# Fitting a Minibinder to the Helical Face of LYR Motif-Containing Protein 9

The binder covered a helical surface of LYR motif-containing protein 9, where aromatic and aliphatic side chains lay among polar and charged ones.

The target sequence was: MGLSANGLRDSITTGRQLYKYLLRACKCLPSGASQHYRHSIKQSFKQHINETNPERIKEIIERSLEDADWVLKKYK

The starting minibinder, 75 residues long, was: QPASPEVRRELARKLRELAASGKASAESGKAMAAEMRSRGIPDDNALRNMVNPPPDFTAEDHRDMFLHIARRLER

Here is the predicted structure of the unmutated complex.
């Protein structure tokens, strides 16, 4: 079973997977915005790296993906 | 303690009013973020970006960000 780029989003269940996905998504942004959001993503990863509550981790992932969708849509 | 649904609705209403009146800005974003944090909204990327938005944000971008955050508060 392979994960395609389209399927990677649905398989994100950890903070590390979320971090990798968000950094890849930043490559779609203009360089100034990319730099800004990459910094924000790294800060968020540091804040949540030790979270162990599965429900909280799911909430973090869902909110982060929703925010990322908004950002990407804005710079289309 | 997490903000109640009522508090979330009130904060969302305030964000929408600022957006609708053309007052969404870095300045009002800092004020709203401070109020939101004091009323139990957890700090996250959206709040951080409302406080410190990308430097090239236009007035339209600030408005759209406030509307996005308002929408998310009520979910």
């Amino acid at each position: 079973m392979g994960l395609s780029a389209n399927g990677l989003r649905d398989s994100i269940t950890t903070g590390r997977q979320l971090y990798k996905y968000l950094l890849r998504a930043c490559k779609c942004l203009p360089s100034g915005a990319s730099q800004h959001y990459r910094h924000s993503i790294k800060q968020s990863f540091k804040q949540h790296i030790n979270e162990t509550n599965p429900e909280r981790i799911k909430e973090i992932i869902e909110r982060s993906l929703e925010d990322a969708d908004w950002v990407l849509k804005k710079y289309k | 303690q997490p903000a109640s649904p009522e508090v979330r609705r009130e904060l969302a209403r305030k964000l929408r009013e600022l957006a609708a009146s053309g007052k969404a800005s870095a300045e009002s974003g800092k004020a709203m973020a401070a109020e939101m944090r004091s009323r139990g909204i957890p700090d996250d990327n959206a709040l951080r970006n409302m406080v410190n938005p990308p430097p090239d944000f236009t007035a339209e971008d600030h408005r759209d960000m406030f509307l996005h955050i308002a929408r998310r508060l009520e979910r």

A long binder loop ran past target His36, Tyr37, Ser40 and Gln47, while binder helix 3 faced target Glu66, Asp67, Trp70 and Lys74. Each variant was made from the best design so far, the incumbent, and compared with it. All structures and binding effects were computed estimates, which only experiments could confirm.

## The central loop

Consider p.Arg48Met, which was predicted to improve binding. Arginine at this binder loop position had hydrogen-bonded to target Gln47, whereas methionine rested against target Gln43. A flexible, uncharged side chain may have suited this edge of the site better. The variant became the incumbent.

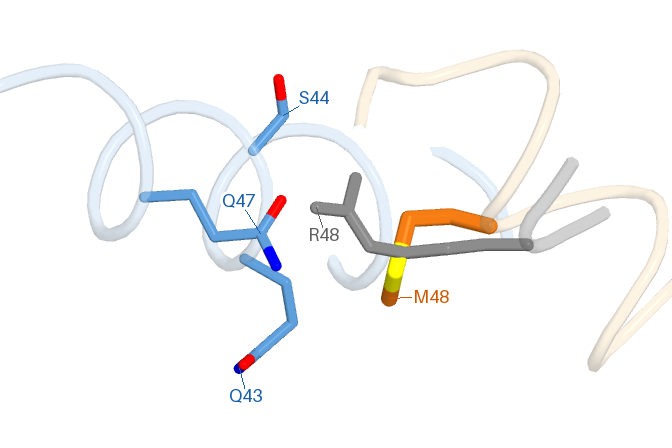
Binder p.Arg48Met beside target Gln43, Ser44 and Gln47, with the old side chain in gray, the new one in orange and target residues in blue. In every panel, a dashed line is a polar contact in that particular model; the text counts only contacts that most of the models share.

For the p.Asn49Ser variant, binding was expected to be about on par with the incumbent's. The loop asparagine had lain against target Tyr37 and hydrogen-bonded to target Ser40, but the shorter serine found no lasting partner. New contacts from binder Leu47 to target Leu22 and Ile41 may have compensated. The incumbent stayed.

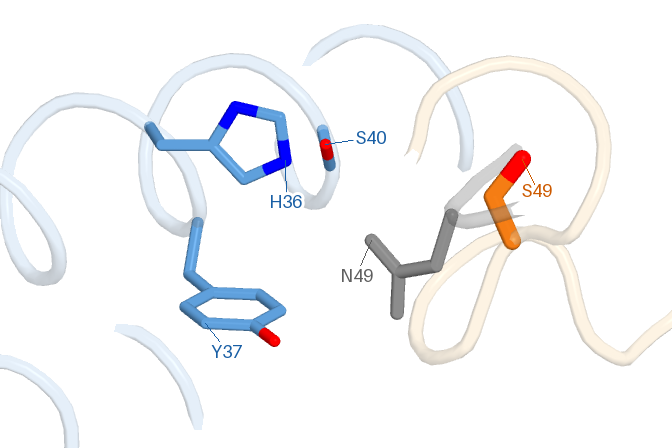
Binder p.Asn49Ser beside target His36, Tyr37 and Ser40.

Following p.Asn49Leu + p.Arg75Gln, predicted affinity decreased relative to the incumbent. Leucine could not supply the side-chain hydrogen bond to target Ser40, and glutamine lacked the charge with which the binder's last residue had paired with target Glu66. The complex could not be modelled reliably, and neither mutation could be blamed alone. Both were discarded.

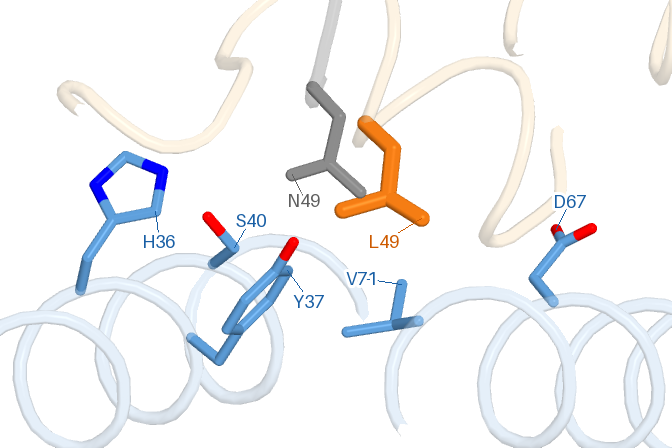
Binder p.Asn49Leu beside target His36, Tyr37, Ser40, Asp67 and Val71.

## Helix 3 and the loop's edge

As a result of p.His68Phe, predicted affinity was lost. The histidine in binder helix 3 had hydrogen-bonded to target Asp67 while leaning on target Trp70. Phenylalanine offered a ring without the polar nitrogens, a plausible cost, although its placement was too uncertain to confirm this. Histidine was retained.

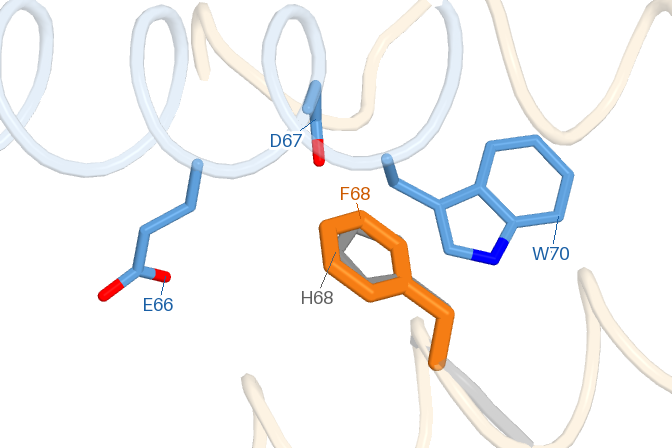
Binder p.His68Phe, laid onto the earlier design's pose, with target Glu66, Asp67 and Trp70.

Should p.Asp43Thr + p.Met65Ile be adopted, the prediction ran, the target would be held more tightly. In the binder loop, Asp43 had hydrogen-bonded to target Gln47 and, through a backbone bond, to target His48; threonine only grazed that glutamine. Neighbouring binder Asp44 now met target His48, formed a salt bridge with target Arg56 and no longer sat near the like charge of target Asp67. In helix 3, isoleucine preserved methionine's contact with target Trp70, while binder Asp64 lost its salt bridge to target Lys74. Better charge pairing in the loop may have contributed, but the mutations were not separated. Both were carried forward.

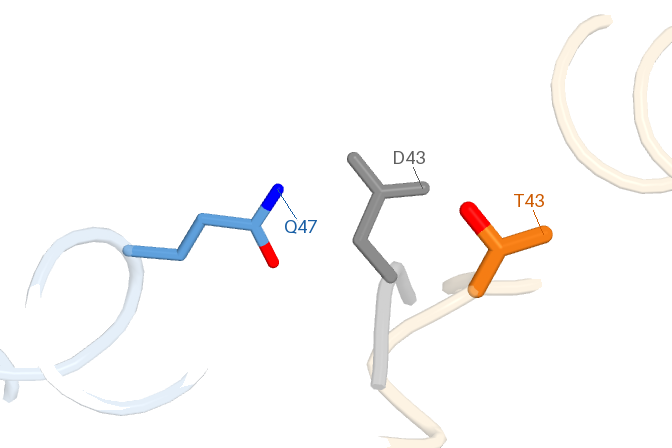
Binder p.Asp43Thr beside target Gln47.

Computed for p.Asp64Leu was tighter binding to the target. Both side chains at this helix 3 position only brushed target Trp70, although binder Arg75 gained a salt bridge to target Glu62. With the aspartate already lacking a charged partner, leucine may have helped by favoring the helix and removing a charge beside an aromatic ring. This variant became the incumbent.

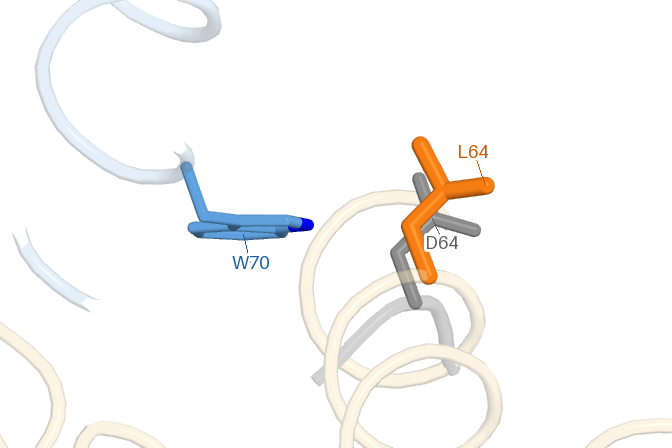
Binder p.Asp64Leu beside target Trp70.

## Helix 1, behind the interface

Consider next p.Leu11Ala, which improved modelled binding. Neither residue at this position in binder helix 1 made sustained contact with the target. Elsewhere, binder Asp44 gained a backbone hydrogen bond with target Arg63, and binder Asn45 and Ala46 settled against target Ser64 and Tyr19, respectively, while the contacts with target Ile41 and Glu62 lapsed. The effect was presumably indirect, perhaps because a smaller side chain let the loop seat differently. The mutation was kept.

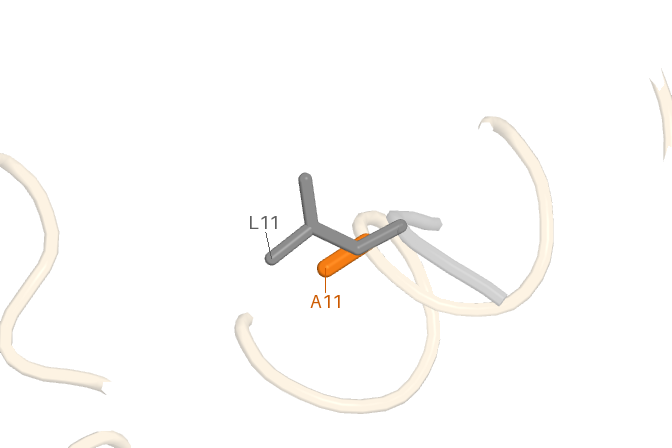
Binder p.Leu11Ala, with no target residue near enough to be drawn.

## The surface around target Asp67

For p.His68Phe, now made in the updated incumbent, binding was expected to be weaker. Histidine had touched target Glu66 and Trp70 and hydrogen-bonded to target Asp67. The binder now adopted a different pose, with phenylalanine against target Tyr37, Asp67, Trp70 and Val71. This packing apparently did not make up for the lost hydrogen bond and altered seating, and the mutation was dropped.

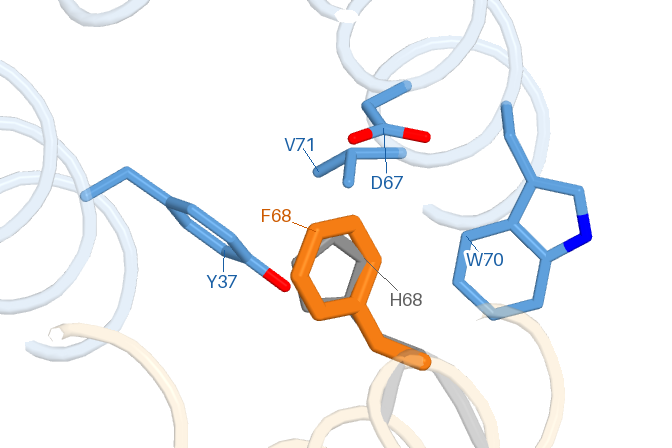
Binder p.His68Phe with target Tyr37, Asp67, Trp70 and Val71, the old binder laid onto the new pose.

Predicted affinity following p.Asn45Gln + p.His68Phe, with the incumbent as reference, decreased sharply. The pose again differed, and phenylalanine met target Asp67, Trp70 and Val71 without a hydrogen bond. Binder Asn45 had hydrogen-bonded to target Asp67, made a backbone bond with target Ser44 and lain against target Arg63 and Ser64; the longer glutamine held no stable contact. Since p.His68Phe alone had cost less, lengthening the loop side chain probably added to the damage. Neither was kept.

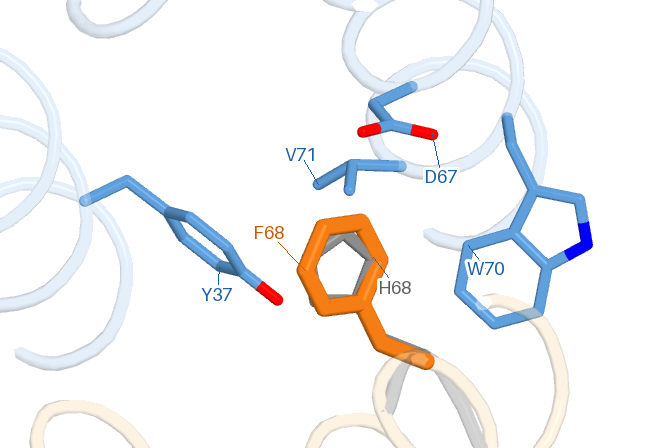
The p.His68Phe mutation of this pair with target Tyr37, Asp67, Trp70 and Val71, the old binder laid onto the new pose.

## The hydrophobic pocket and target Lys74

As a result of p.Leu47His + p.Asp61Gln, much predicted affinity was lost. Leu47 of the binder loop had nestled among target Leu22, Tyr37, Ser64, Asp67 and Ala68, and Asp61 of binder helix 3 had formed a salt bridge with target Lys74. The mutations put both interactions at risk, but no dependable arrangement emerged to show what replaced them. The pair was rejected.

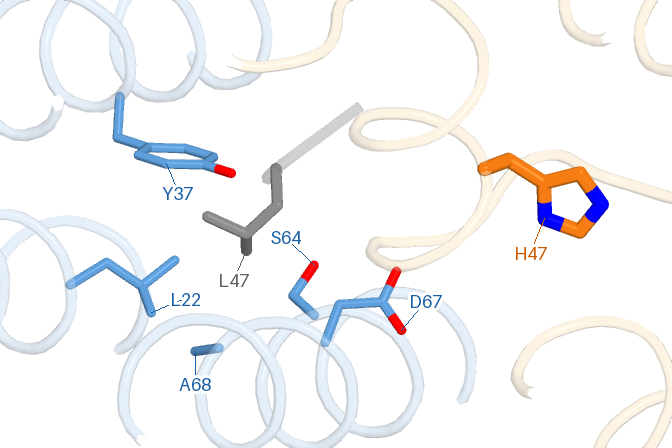
Binder p.Leu47His, laid onto the earlier design's pose, with target Leu22, Tyr37, Ser64, Asp67 and Ala68.

Were p.Leu47His adopted alone, the target was predicted to be held far more weakly. Histidine kept none of leucine's contacts, and binder Asp44 lost its links to target Arg56 and Arg63. The flat, polar ring seemed a poor fit for a largely nonpolar pocket, suggesting that leucine anchored the surrounding loop. The incumbent stood.

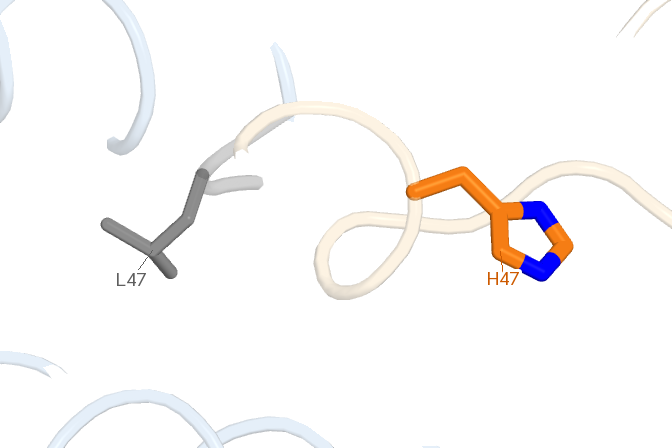
Binder p.Leu47His, the old binder laid onto the new pose, with no target residue near enough to be drawn.

## Helix 3 and the binder's tail

Computed for the reversion p.Leu64Asp was weaker binding. Aspartate, like leucine, only skimmed target Trp70, so local contacts did not explain the result, although the binder loop lost some links to target Arg63 and Ser64. The outcome agreed with the earlier gain from the opposite mutation, and leucine stayed.

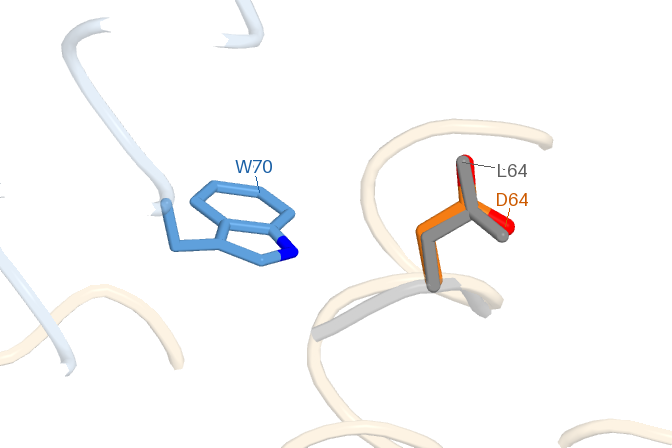
Binder p.Leu64Asp beside target Trp70.

Consider p.Arg75Phe, which was predicted to worsen binding greatly. The binder's terminal arginine had formed a salt bridge with target Glu66, whereas phenylalanine found no regular partner. Loop contacts with target Tyr19, Arg63 and Ser64 also lapsed. This acidic spot probably favored a positive charge over a hydrophobic ring. Arginine was retained.

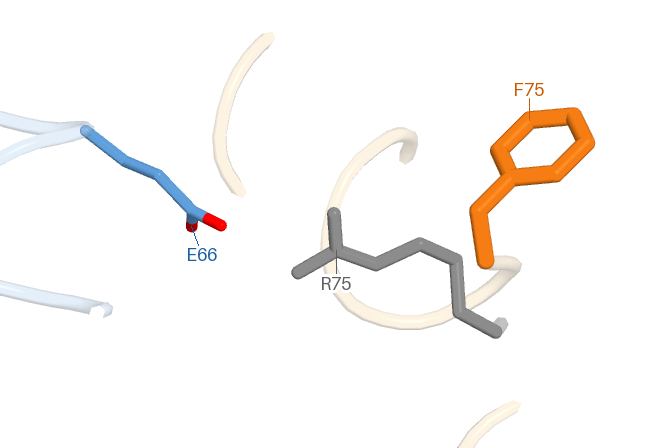
Binder p.Arg75Phe beside target Glu66.

## The loop and the target's aromatic patch

For the p.Asn49Trp variant, binding was expected to be weaker than the incumbent's. In the incumbent, this loop asparagine both touched and hydrogen-bonded to target Tyr37. Tryptophan spread across target Tyr37, Ser40, Asp67 and Val71, hydrogen-bonding to the serine, but the pose shifted and binder Asp44 lost links to target Arg56 and Arg63. The bulky ring seemed to buy local contact at the expense of the rest of the loop. It was not kept.

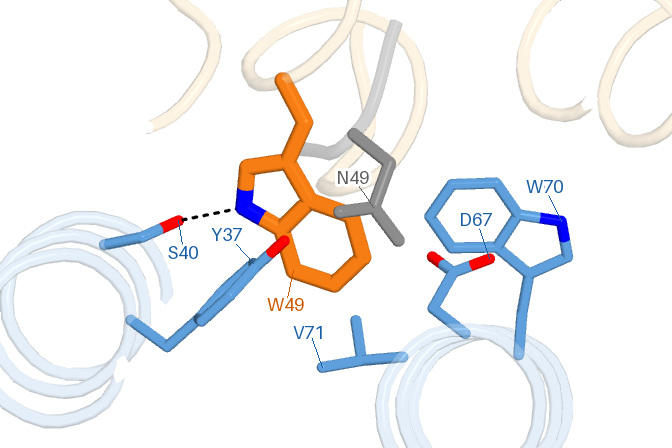
Binder p.Asn49Trp beside target Tyr37, Ser40, Asp67, Trp70 and Val71.

Following p.Phe57Ile + p.Asp61Gly, modelled affinity fell far below the incumbent's. Phe57 of the binder loop had lain against target Trp70 and Lys74, and binder Asp61 had paired with the same lysine. Isoleucine removed the aromatic face, while glycine removed the charge and may have loosened helix 3. The variant could not be placed with confidence, and each mutation's share remained unknown. Both were discarded.

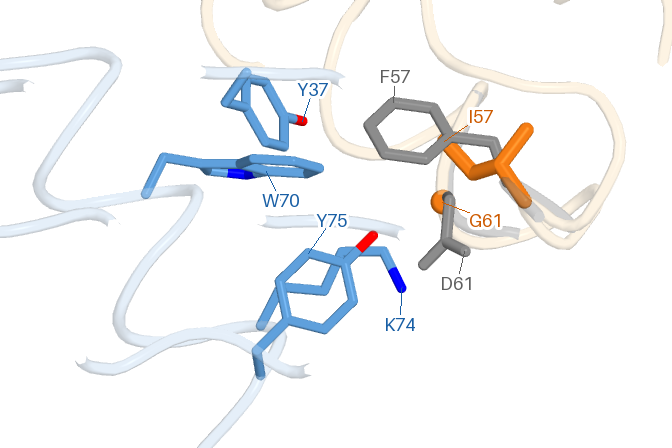
Binder p.Phe57Ile + p.Asp61Gly, laid onto the earlier design's pose, with target Tyr37, Trp70, Lys74 and Tyr75.

As a result of p.Asn45Tyr + p.Pro54Asp, both in the binder loop, a great deal of predicted affinity was lost. Tyrosine hydrogen-bonded to target Arg63 but gave up asparagine's bonds with target Ser44 and Asp67. Aspartate kept proline's contacts with target His36 and Tyr37 and added hydrogen bonds to both and to target Tyr75. Yet the pose shifted, and binder Asp44 lost its salt bridge to target Arg56. Either tyrosine's bulk or the loss of proline's rigidity could have unsettled the loop. The incumbent remained.

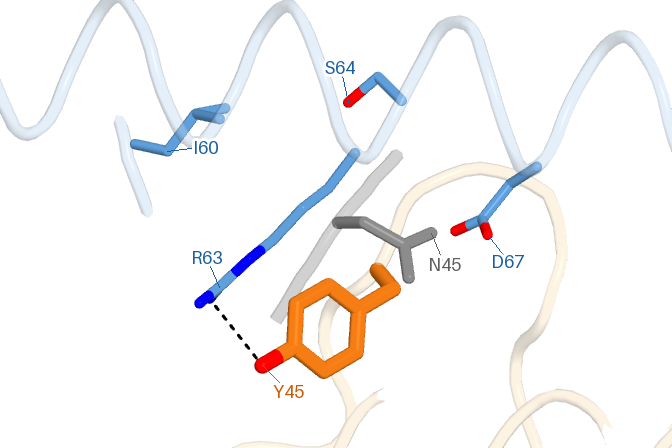
Binder p.Asn45Tyr beside target Ile60, Arg63, Ser64 and Asp67.

Were p.Ile65Leu adopted, the target was expected to be held more weakly. Both isomers reached target Trp70 from helix 3, but binder Asn45 exchanged its hydrogen bond with target Asp67 for one with target Arg63, and binder Ala46 left target Tyr19. The different branching may have altered how helix and loop sat together. Isoleucine was retained.

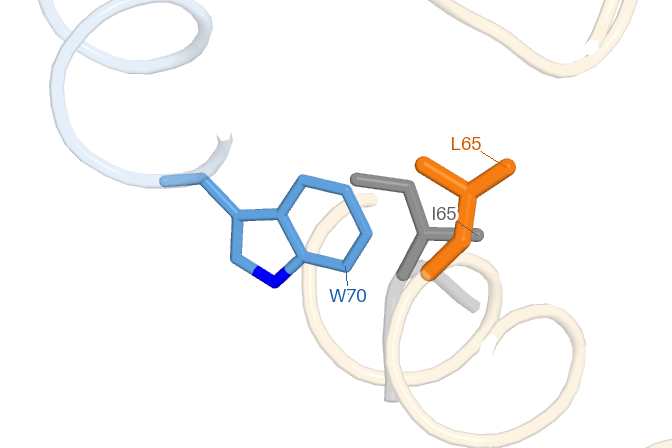
Binder p.Ile65Leu beside target Trp70.

## The interface as a whole

The best design carried p.Leu11Ala + p.Asp43Thr + p.Arg48Met + p.Asp64Leu + p.Met65Ile. It was predicted to bind far better than the starting design, and its interface was modelled with confidence.

Its sequence was: QPASPEVRREAARKLRELAASGKASAESGKAMAAEMRSRGIPTDNALMNMVNPPPDFTAEDHRLIFLHIARRLER

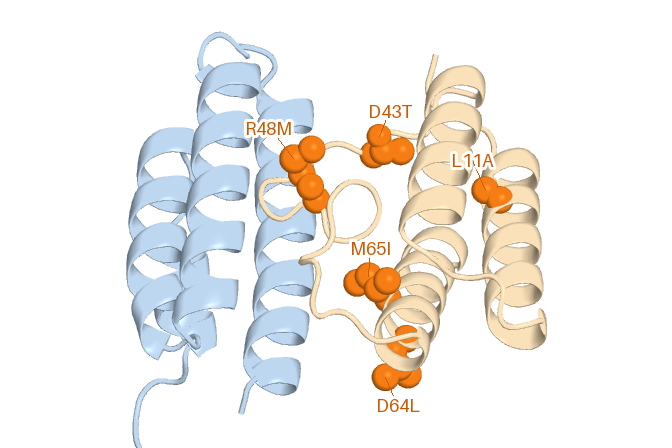
The final complex, with the target in pale blue, the binder in pale orange and side chains that differ from the start as orange spheres.

The predictions favored a binder loop anchored by aliphatic Leu47 in the pocket around target Leu22, Tyr37 and Ala68. Beside it, acidic binder Asp44 paired with target Arg56 and Arg63, and compact, polar binder Asn45 reached target Asp67. Binder position 49 suited a small polar residue, either asparagine or serine. Binder Pro54 and Phe57 covered the target's aromatic patch, although neither was tested alone.

Along helix 3 and the tail, the favored binder presented acidic Asp61 to target Lys74, branched Ile65 to target Trp70, hydrogen-bonding His68 to target Asp67, and basic Arg72 and Arg75 to the acidic stretch around target Glu66. The roles of binder Asp61 and Arg72 were inferred mainly from contacts. Binder Ala11, Met48 and Leu64 were preferred despite making little or no contact in the final complex.

The predictions argued against histidine at binder position 47, phenylalanine at 68 or 75, and tryptophan at 49. More generally, they disfavored designs that gained contact at one spot while unseating the loop at another.